# Mutating a minibinder against ribosomal protein uL3

The target is uL3, a protein of the large ribosomal subunit, from Crocosphaera subtropica. Its site combines strands, loops and a little helix, and is rich in lysine and arginine.

Target sequence: MAVGLLGTKLGMTQIFEEESGLAIPVTVVQAGPCTITQIKTAETDGYSAIQIGYLEVKEKALTKPELGHLKKVEASPLRHLKEYRVDDTATYTLGEAVKADIFNAGDLVDIAGTSMGRGFAGYQKRHNFKRGSMTHGSKNHRLPGSTGAGTTPGRVYPGKKMAGQYGAVKTTTRHLQVVRVDAERNLLLIKGAVPGKPGGLLNITPAKIVGK

Starting binder, 80 residues: GERRTYRVEGDDYTVRVVAEPDEEENVARFSSRVTDKKTGKVKDYPLPQEAEFDPDDEERNEDVAAEVGRVAVEQYQAEQ

Here is the predicted structure of the unmutated complex.
């Protein structure tokens, strides 16, 4: 097990393969820089893990407990914290930067992104949704009121989908190839599309099944 | 787990998303077929994504399929 990296999806572009001249689609990812904010050991915590933080923000953007944790370890205010289980913590130092150069060109990685789920303009979920049966006669209803429980004053909403937490969708694309690493600019170029929209948070880890 | 198929419809694209559940790991693997309405081209993207999958929460599964479809369209567009 090894540490991963947090990043931001910037967008897609094409690059040209040096040997063939073929255009290949790549996703440009801002990959770190991250800061080690906590080291857990089997002796103290019952398991070995590294917590990293990503994306510097102003203090007002964090809660007091979040700020307290980060100040305790003398880290900047960081928006995102993520823990990775690792086999050995001895090579990691609190406050140390973790950058894109933990990866190399040719590596396979798994990339997870989180989306709002329904922020996807221009696409409708047109299929055999249950929506088509909403207003039929009362043959097939559950409960009281053929109009459903929420129909009286509140009207029938799209509301289940409009509740703030609904639609946070995490997907992982596995075995993506790292095409280029630019640690100076904190960039990774990944072959193909990755989850999420531009600006979305990414979790980048070595591919689990295949070697690295 | 039984395969499920979702149709994700956009202005310029239709995506057929197939979820293949893995009940032991509580995830599904997804594949997509993008149809480009302007050109008529069809492109398949086998099992490029996975996500947590709850067979009893179809609204969430539909949102996952929508995201899978959006990413497949993004891939298709980048290849053009």
């Amino acid at each position: 097990m090894a540490v991963g990296l947090l990043g931001t999806k910037l967008g897609m572009t094409q690059i040209f393969e040096e040997e063939s001249g073929l255009a290949i689609p790549v996703t440009v990812v801002q990959a770190g820089p991250c800061t080690i904010t906590q080291i857990k050991t089997a002796e103290t915590d019952g398991y070995s893990a590294i917590q990293i933080g990503y994306l510097e923000v102003k203090e007002k953007a964090l809660t007091k407990p979040e700020l307290g944790h980060l100040k305790k370890v003398e880290a900047s205010p960081l928006r995102h914290l993520k823990e990775y289980r690792v086999d050995d913590t001895a090579t990691y130092t609190l406050g140390e930067a973790v950058k894109a150069d933990i990866f190399n060109a040719g590596d396979l990685v798994d990339i997870a992104g989180t989306s709002m789920g329904r922020g996807f303009a221009g696409y409708q979920k047109r299929h055999n949704f249950k929506r088509g049966s909403m207003t039929h006669g009362s043959k097939n209803h559950r409960l009281p009121g053929s109009t459903g429980a929420g129909t009286t004053p509140g009207r029938v909403y799209p509301g289940k989908k409009m509740a703030g937490q609904y639609g946070a969708v995490k997907t992982t694309t596995r075995h993506l190839q790292v095409v280029r690493v630019d640690a100076e600019r904190n960039l990774l170029l990944i072959k193909g599309a990755v989850p999420g929209k531009p600006g979305g948070l990414l979790n980048i880890t070595p591919a689990k099944i295949v070697g690295k | 787990g039984e395969r499920r198929t979702y149709r994700v419809e956009g202005d310029d694209y239709t995506v057929r998303v197939v979820a293949e559940p893995d009940e032991e790991e509580n995830v599904a693997r997804f594949s997509s077929r993008v149809t480009d309405k302007k050109t008529g081209k069809v492109k398949d993207y086998p099992l490029p994504q996975e996500a947590e999958f709850d067979p009893d929460d179809e609204e969430r599964n539909e949102d996952v399929a929508a995201e899978v479809g959006r990413v497949a369209v993004e891939q298709y567009q980048a290849e053009q």

All structures and changes in binding described here are computed, not measured. Each step mutates the running best, initially the starting binder, and only improvements are carried forward.

## V to W at position 8, G to F at position 10

Binder strand residue V8 rests against target Y123, which loop residue G10 grazes. Does enlarging both impair binding?

Yes, predicted binding is impaired. Both rings reach target F120 and Y123, but the binder shifts, perhaps to accommodate their bulk.

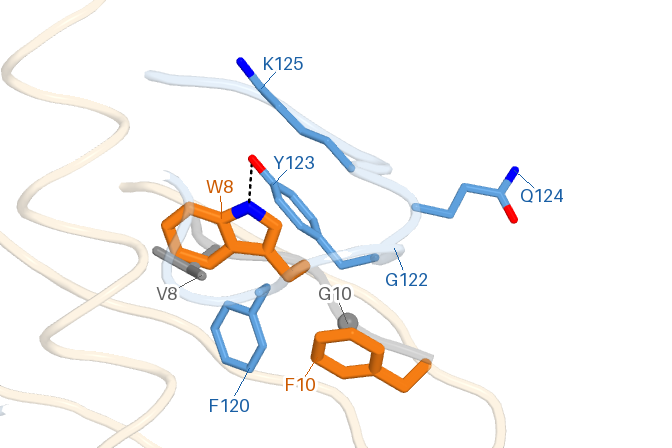
Positions 8 (V to W) and 10 (G to F), old side chains gray and new orange, with target F120, Y123 and K125 in blue. Throughout, dashed lines are the polar contacts of just the one model drawn; a bond that most other predictions lack is treated as absent in the text.

## T to V at position 5, P to V at position 46, E to M at position 62

Of these binder residues, only helical E62 has a steady partner, target H127. Do the mutations compromise recognition?

Yes, severely, in the prediction. No reliable placement emerges, so contacts cannot explain why.

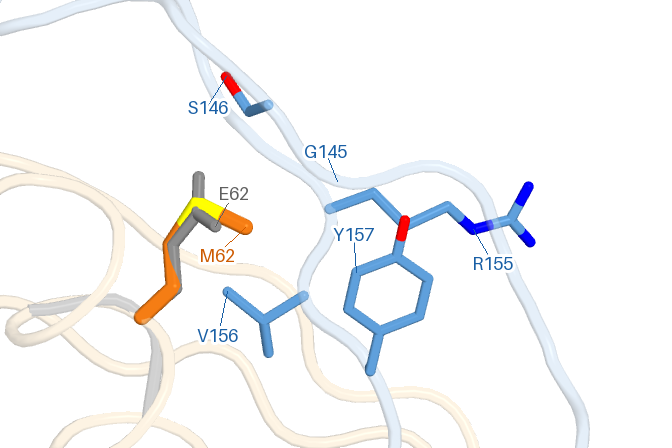
E to M at position 62, with target R155, V156 and Y157.

## P to S at position 48, A to Q at position 66

Binder loop residue P48 skims target T172 to R174, while helical A66 meets target F120 and K125. Is this variant a stronger or weaker candidate?

Neither; its predicted binding seems equivalent. S48 gains a backbone hydrogen bond with target R174, possibly offset by the contacts lost at position 66.

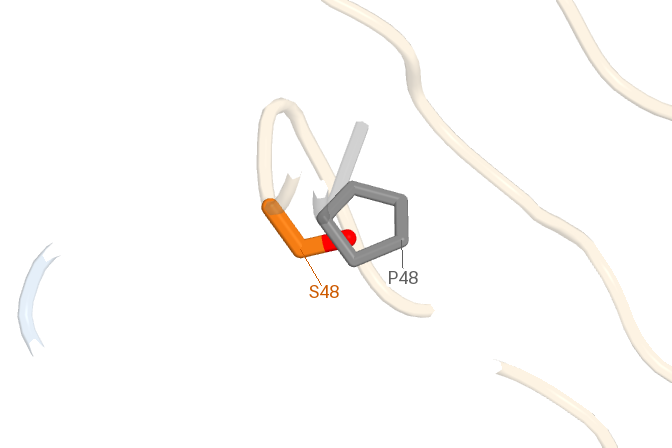
P to S at position 48.

## R to F at position 70, V to W at position 71, E to V at position 74

Along the binder's helix, R70 hydrogen-bonds to target G196, V71 touches target A193, and E74 pairs with target K9. Is the change positive, negative or null for affinity?

Strongly negative, as modelled. F70 and W71 find contacts in a different binding arrangement. Added bulk and the lost salt bridge may both contribute.

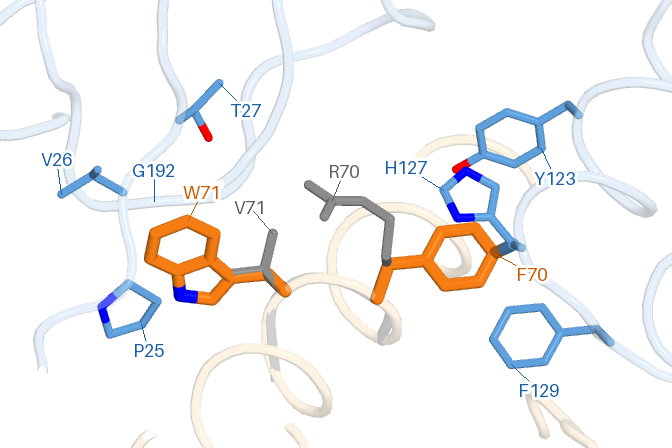
R to F at position 70 and V to W at position 71, with target P25, Y123 and H127.

## E to R at position 9, E to Q at position 74

Binder strand residue E9 shares a backbone bond with target Q124, and E74 pairs with target K9. Does replacing them impair binding?

Yes, computed binding weakens. R9 has no steady partner, and Q74 keeps only a hydrogen bond to target K9. Removing acids probably suits this basic surface poorly.

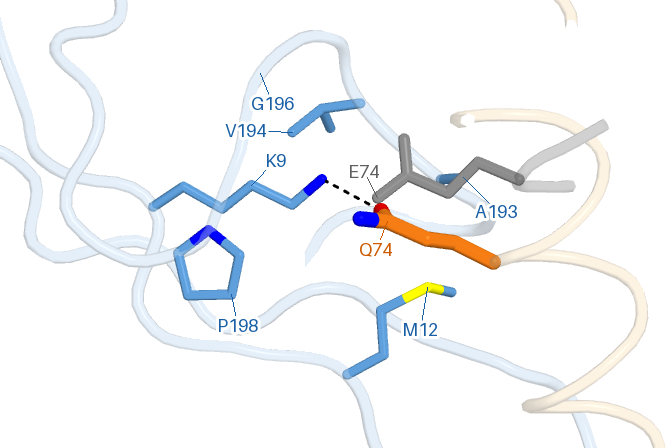
E to Q at position 74, with target K9 and M12.

## E to D at position 59, E to V at position 79

In the binder's helix, E59 leans on target Y166 and E79 brushes target Q14 and P25. Do these mutations compromise recognition?

Yes, predicted recognition falls sharply. The binder has no convincing placement, leaving the cause unclear.

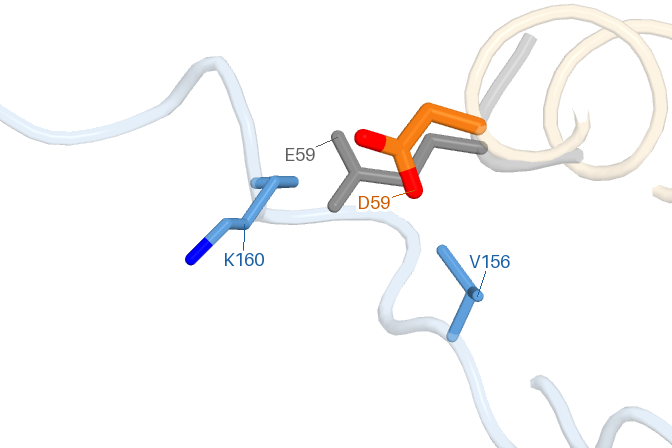
E to D at position 59, with target V156 and K160.

## Q to E at position 49, R to F at position 70

Binder strand residue Q49 touches target T173, and R70 bonds to the backbone of target G196. Would this candidate be stronger or weaker?

Much weaker, the prediction suggests, with no dependable arrangement. Phenylalanine cannot make arginine's hydrogen bond, which may matter in both F70 variants.

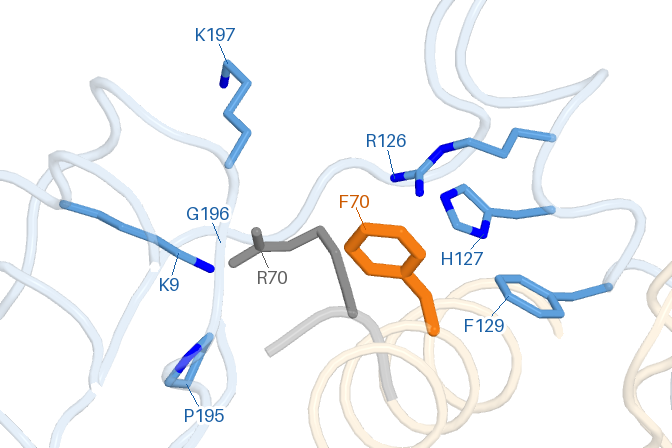
R to F at position 70, with target K9, H127 and G196.

## E to Y at position 9, D to N at position 11, E to M at position 59

Binder E9 contacts target Q124 and R126, E59 meets target Y166, and loop residue D11 lacks a partner. How does this trio rate for affinity?

Most likely null in the model. Y9 settles against target G122 and K125, while N11 and M59 make no steady contact. Gains and losses may cancel.

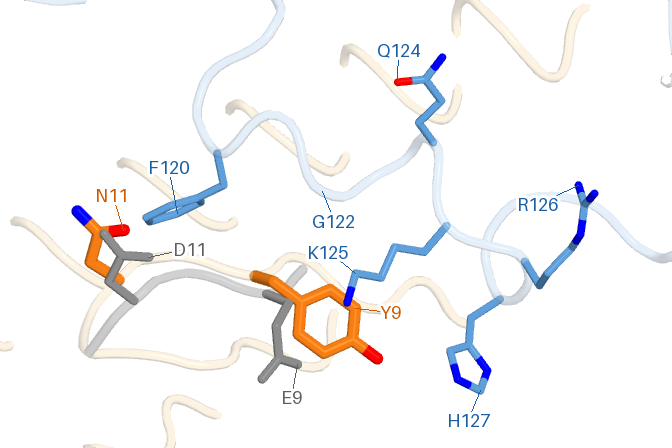
E to Y at position 9 and D to N at position 11, with target G122 and K125.

## Q to I at position 49, V to K at position 71

Binder Q49 sits against target T173, and V71 against target A193. Do these mutations impair binding?

Yes, predicted binding is greatly impaired, with no trustworthy placement. Putting a charge at a nonpolar contact is one possible cause.

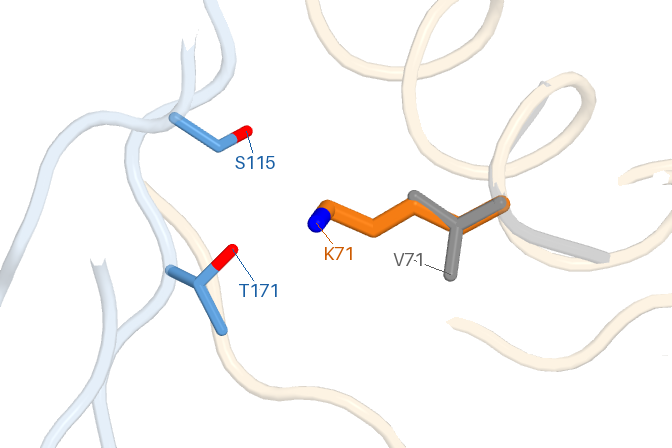
V to K at position 71, with target S115 and T171.

## P to N at position 48, Q to F at position 49

Both binder residues lie by target T173, P48 only loosely. Does replacing them compromise recognition?

Probably, according to the prediction. N48 forms a backbone bond with target R174, and F49 touches target T171, T172 and P195. These contacts do not explain a decline.

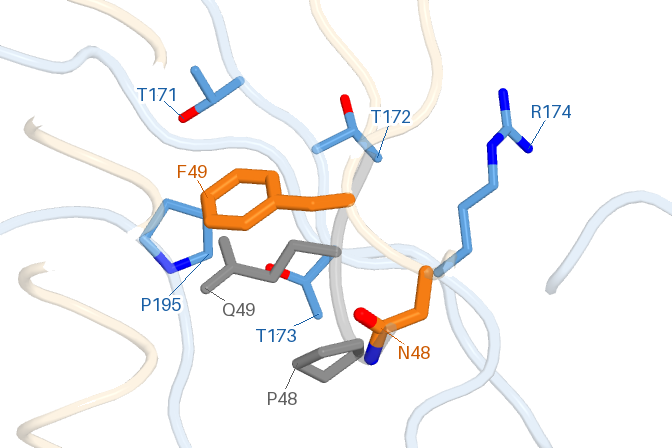
P to N at position 48 and Q to F at position 49, with target T171, R174 and P195.

## P to S at position 48, Q to E at position 49, E to Q at position 59

Binder P48 and Q49 adjoin target T173, while E59 touches target Y166. Is this a stronger or weaker candidate?

Weaker, as computed. S48 bonds to target R174 and E49 retains target T173, but Q59 makes little contact. Binder A51 and Q75 lose their contacts, which may outweigh the gains.

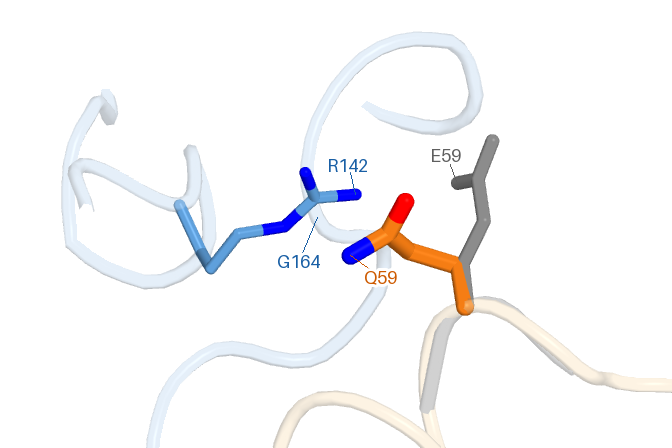
E to Q at position 59, with target R142 and G164.

## T to V at position 5, P to N at position 48

Binder strand residue T5 has no steady partner, and P48 only skims the target. Is this pair positive, negative or null for affinity?

Positive, by prediction, and it becomes the running best. V5 grazes target F129, and N48 bonds backbone to backbone with target R174. Replacing proline frees a backbone NH, which plausibly helps, although earlier variants make that bond without improving.

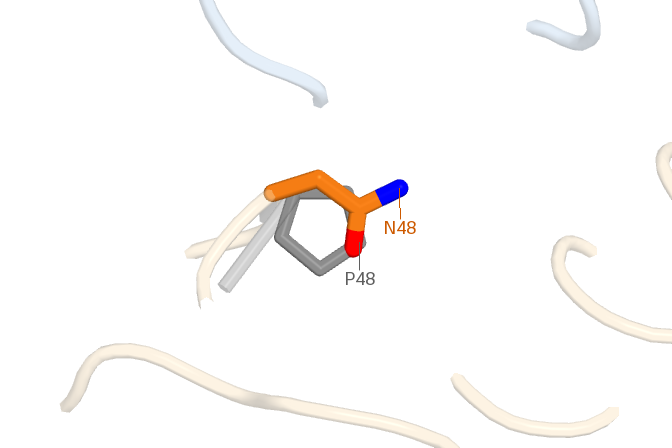
P to N at position 48.

## E to W at position 59, E to L at position 67

Binder E59 now lacks a steady partner, while helical E67 touches target S115 and T171 and hydrogen-bonds to target G196. Does replacing both impair binding?

Yes, modelled binding drops steeply. W59 lodges against target R118, K125 and Y166 in a different arrangement. L67 cannot keep the side-chain hydrogen bond, a possible cost.

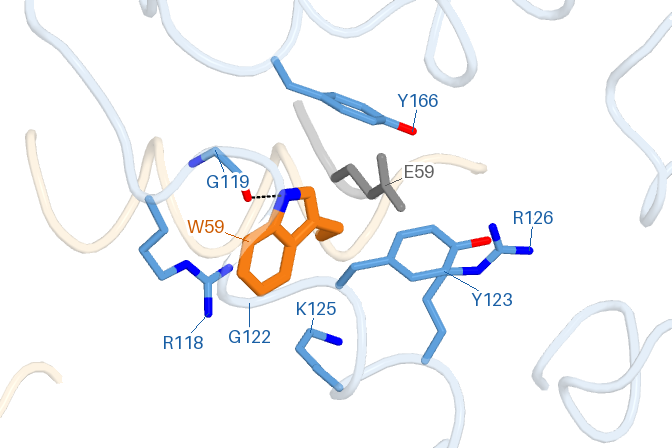
E to W at position 59, with target R118, K125 and Y166.

## P to V at position 46, E to M at position 62

Binder loop residue P46 makes no steady contact, and E62 rests on target H127. Do these mutations compromise recognition?

No, predicted recognition improves, and both join the running best. V46 stays unengaged and M62 brushes target R126, so the benefit may be indirect: binder N48 engages target R174 more closely, and binder D63 settles against target R118.

This design differs from the poor variant of the second step only by N48, so that residue matters greatly in this background.

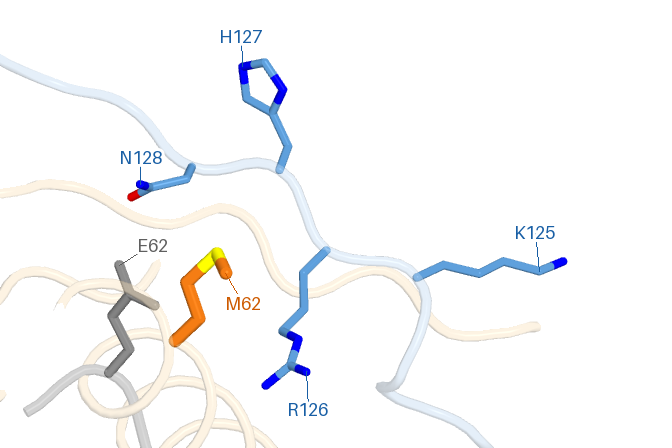
E to M at position 62, with target R126 and H127.

## E to K at position 2, E to P at position 58

Binder loop residue E2 grazes target M134, and helical E58 has no steady partner. Would this variant be stronger or weaker?

Neither; it is predicted to be about equivalent. K2 brushes target R131 and P58 meets target Y157, but binder D63 loses its salt bridge to target R118, perhaps cancelling any gain.

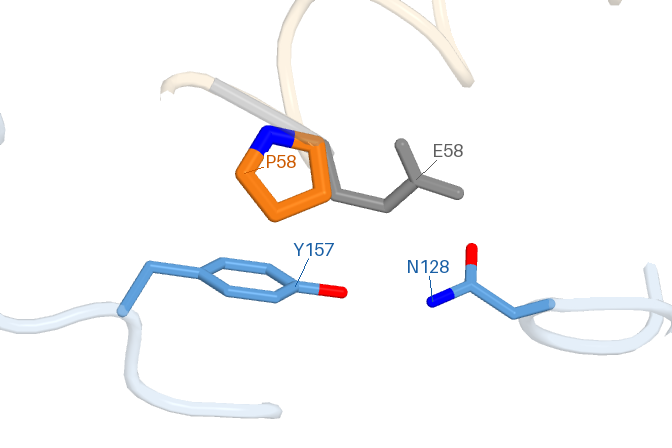
E to P at position 58, with target N128 and Y157.

## E to D at position 23, K to R at position 38, R to H at position 60

Binder loop residues E23 and K38 lack partners, while helical R60 just reaches target K170. How do these mutations rate for affinity?

Slightly positive, as modelled, and all enter the running best. None makes steady contact, though binder D63 gains target V169. Less positive charge near target K170 may help.

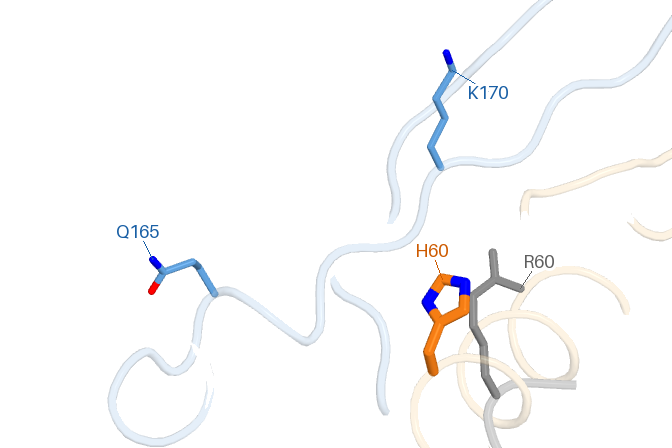
R to H at position 60, with target Q165 and K170.

## A to W at position 51, D to L at position 56

Binder strand residue A51 fits against target T171, and loop residue D56 is unengaged. Do these mutations impair binding?

Yes, expected binding is far weaker. W51 reaches target T171, T173 and P195, and L56 grazes target K161. The binder sits differently, suggesting that tryptophan may not fit the previous arrangement.

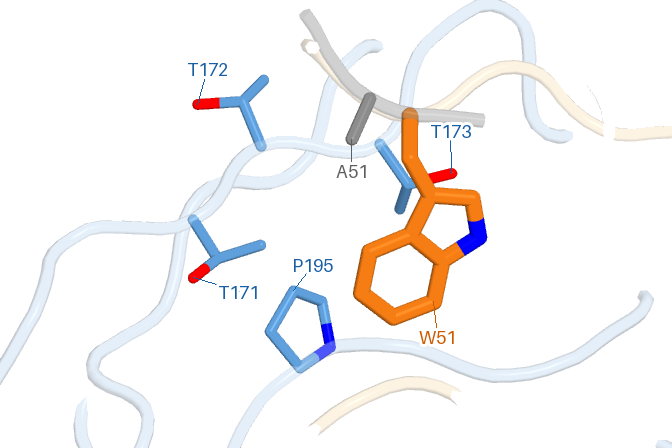
A to W at position 51, with target T171, T173 and P195.

## What this target wants from a binder

The overall best carries V5, D23, R38, V46, N48, H60 and M62, and is predicted to bind far better than the start.

Final sequence: GERRVYRVEGDDYTVRVVAEPDDEENVARFSSRVTDKRTGKVKDYVLNQEAEFDPDDEEHNMDVAAEVGRVAVEQYQAEQ

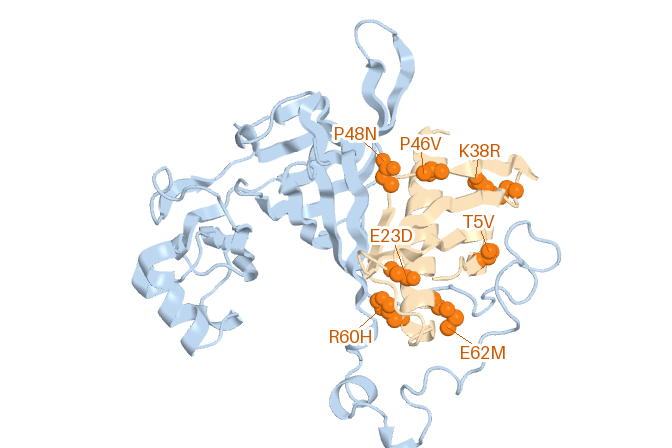
The final complex, with the target pale blue, the binder pale orange and mutated side chains as orange spheres.

The predictions favor backbone pairing of binder N48 and E50 with target R174 and T172, respectively, beside a small A51. They also favor acids facing the target's bases: E50 at target R174, E59 and D63 at target R118, and E74 at target K9.

Along the binder's helix, compact nonpolar V64, V71 and A78 meet target V169, A193 and M12. Polar E67 and R70 hydrogen-bond to the backbone of target G196, and Q75 to that of target A193.

The predictions disfavor variants with bulky rings at binder positions 8, 10, 51, 70 or 71, lysine at 71, or no acid at 67 or 74. Those mutations come in combinations, so individual blame remains uncertain.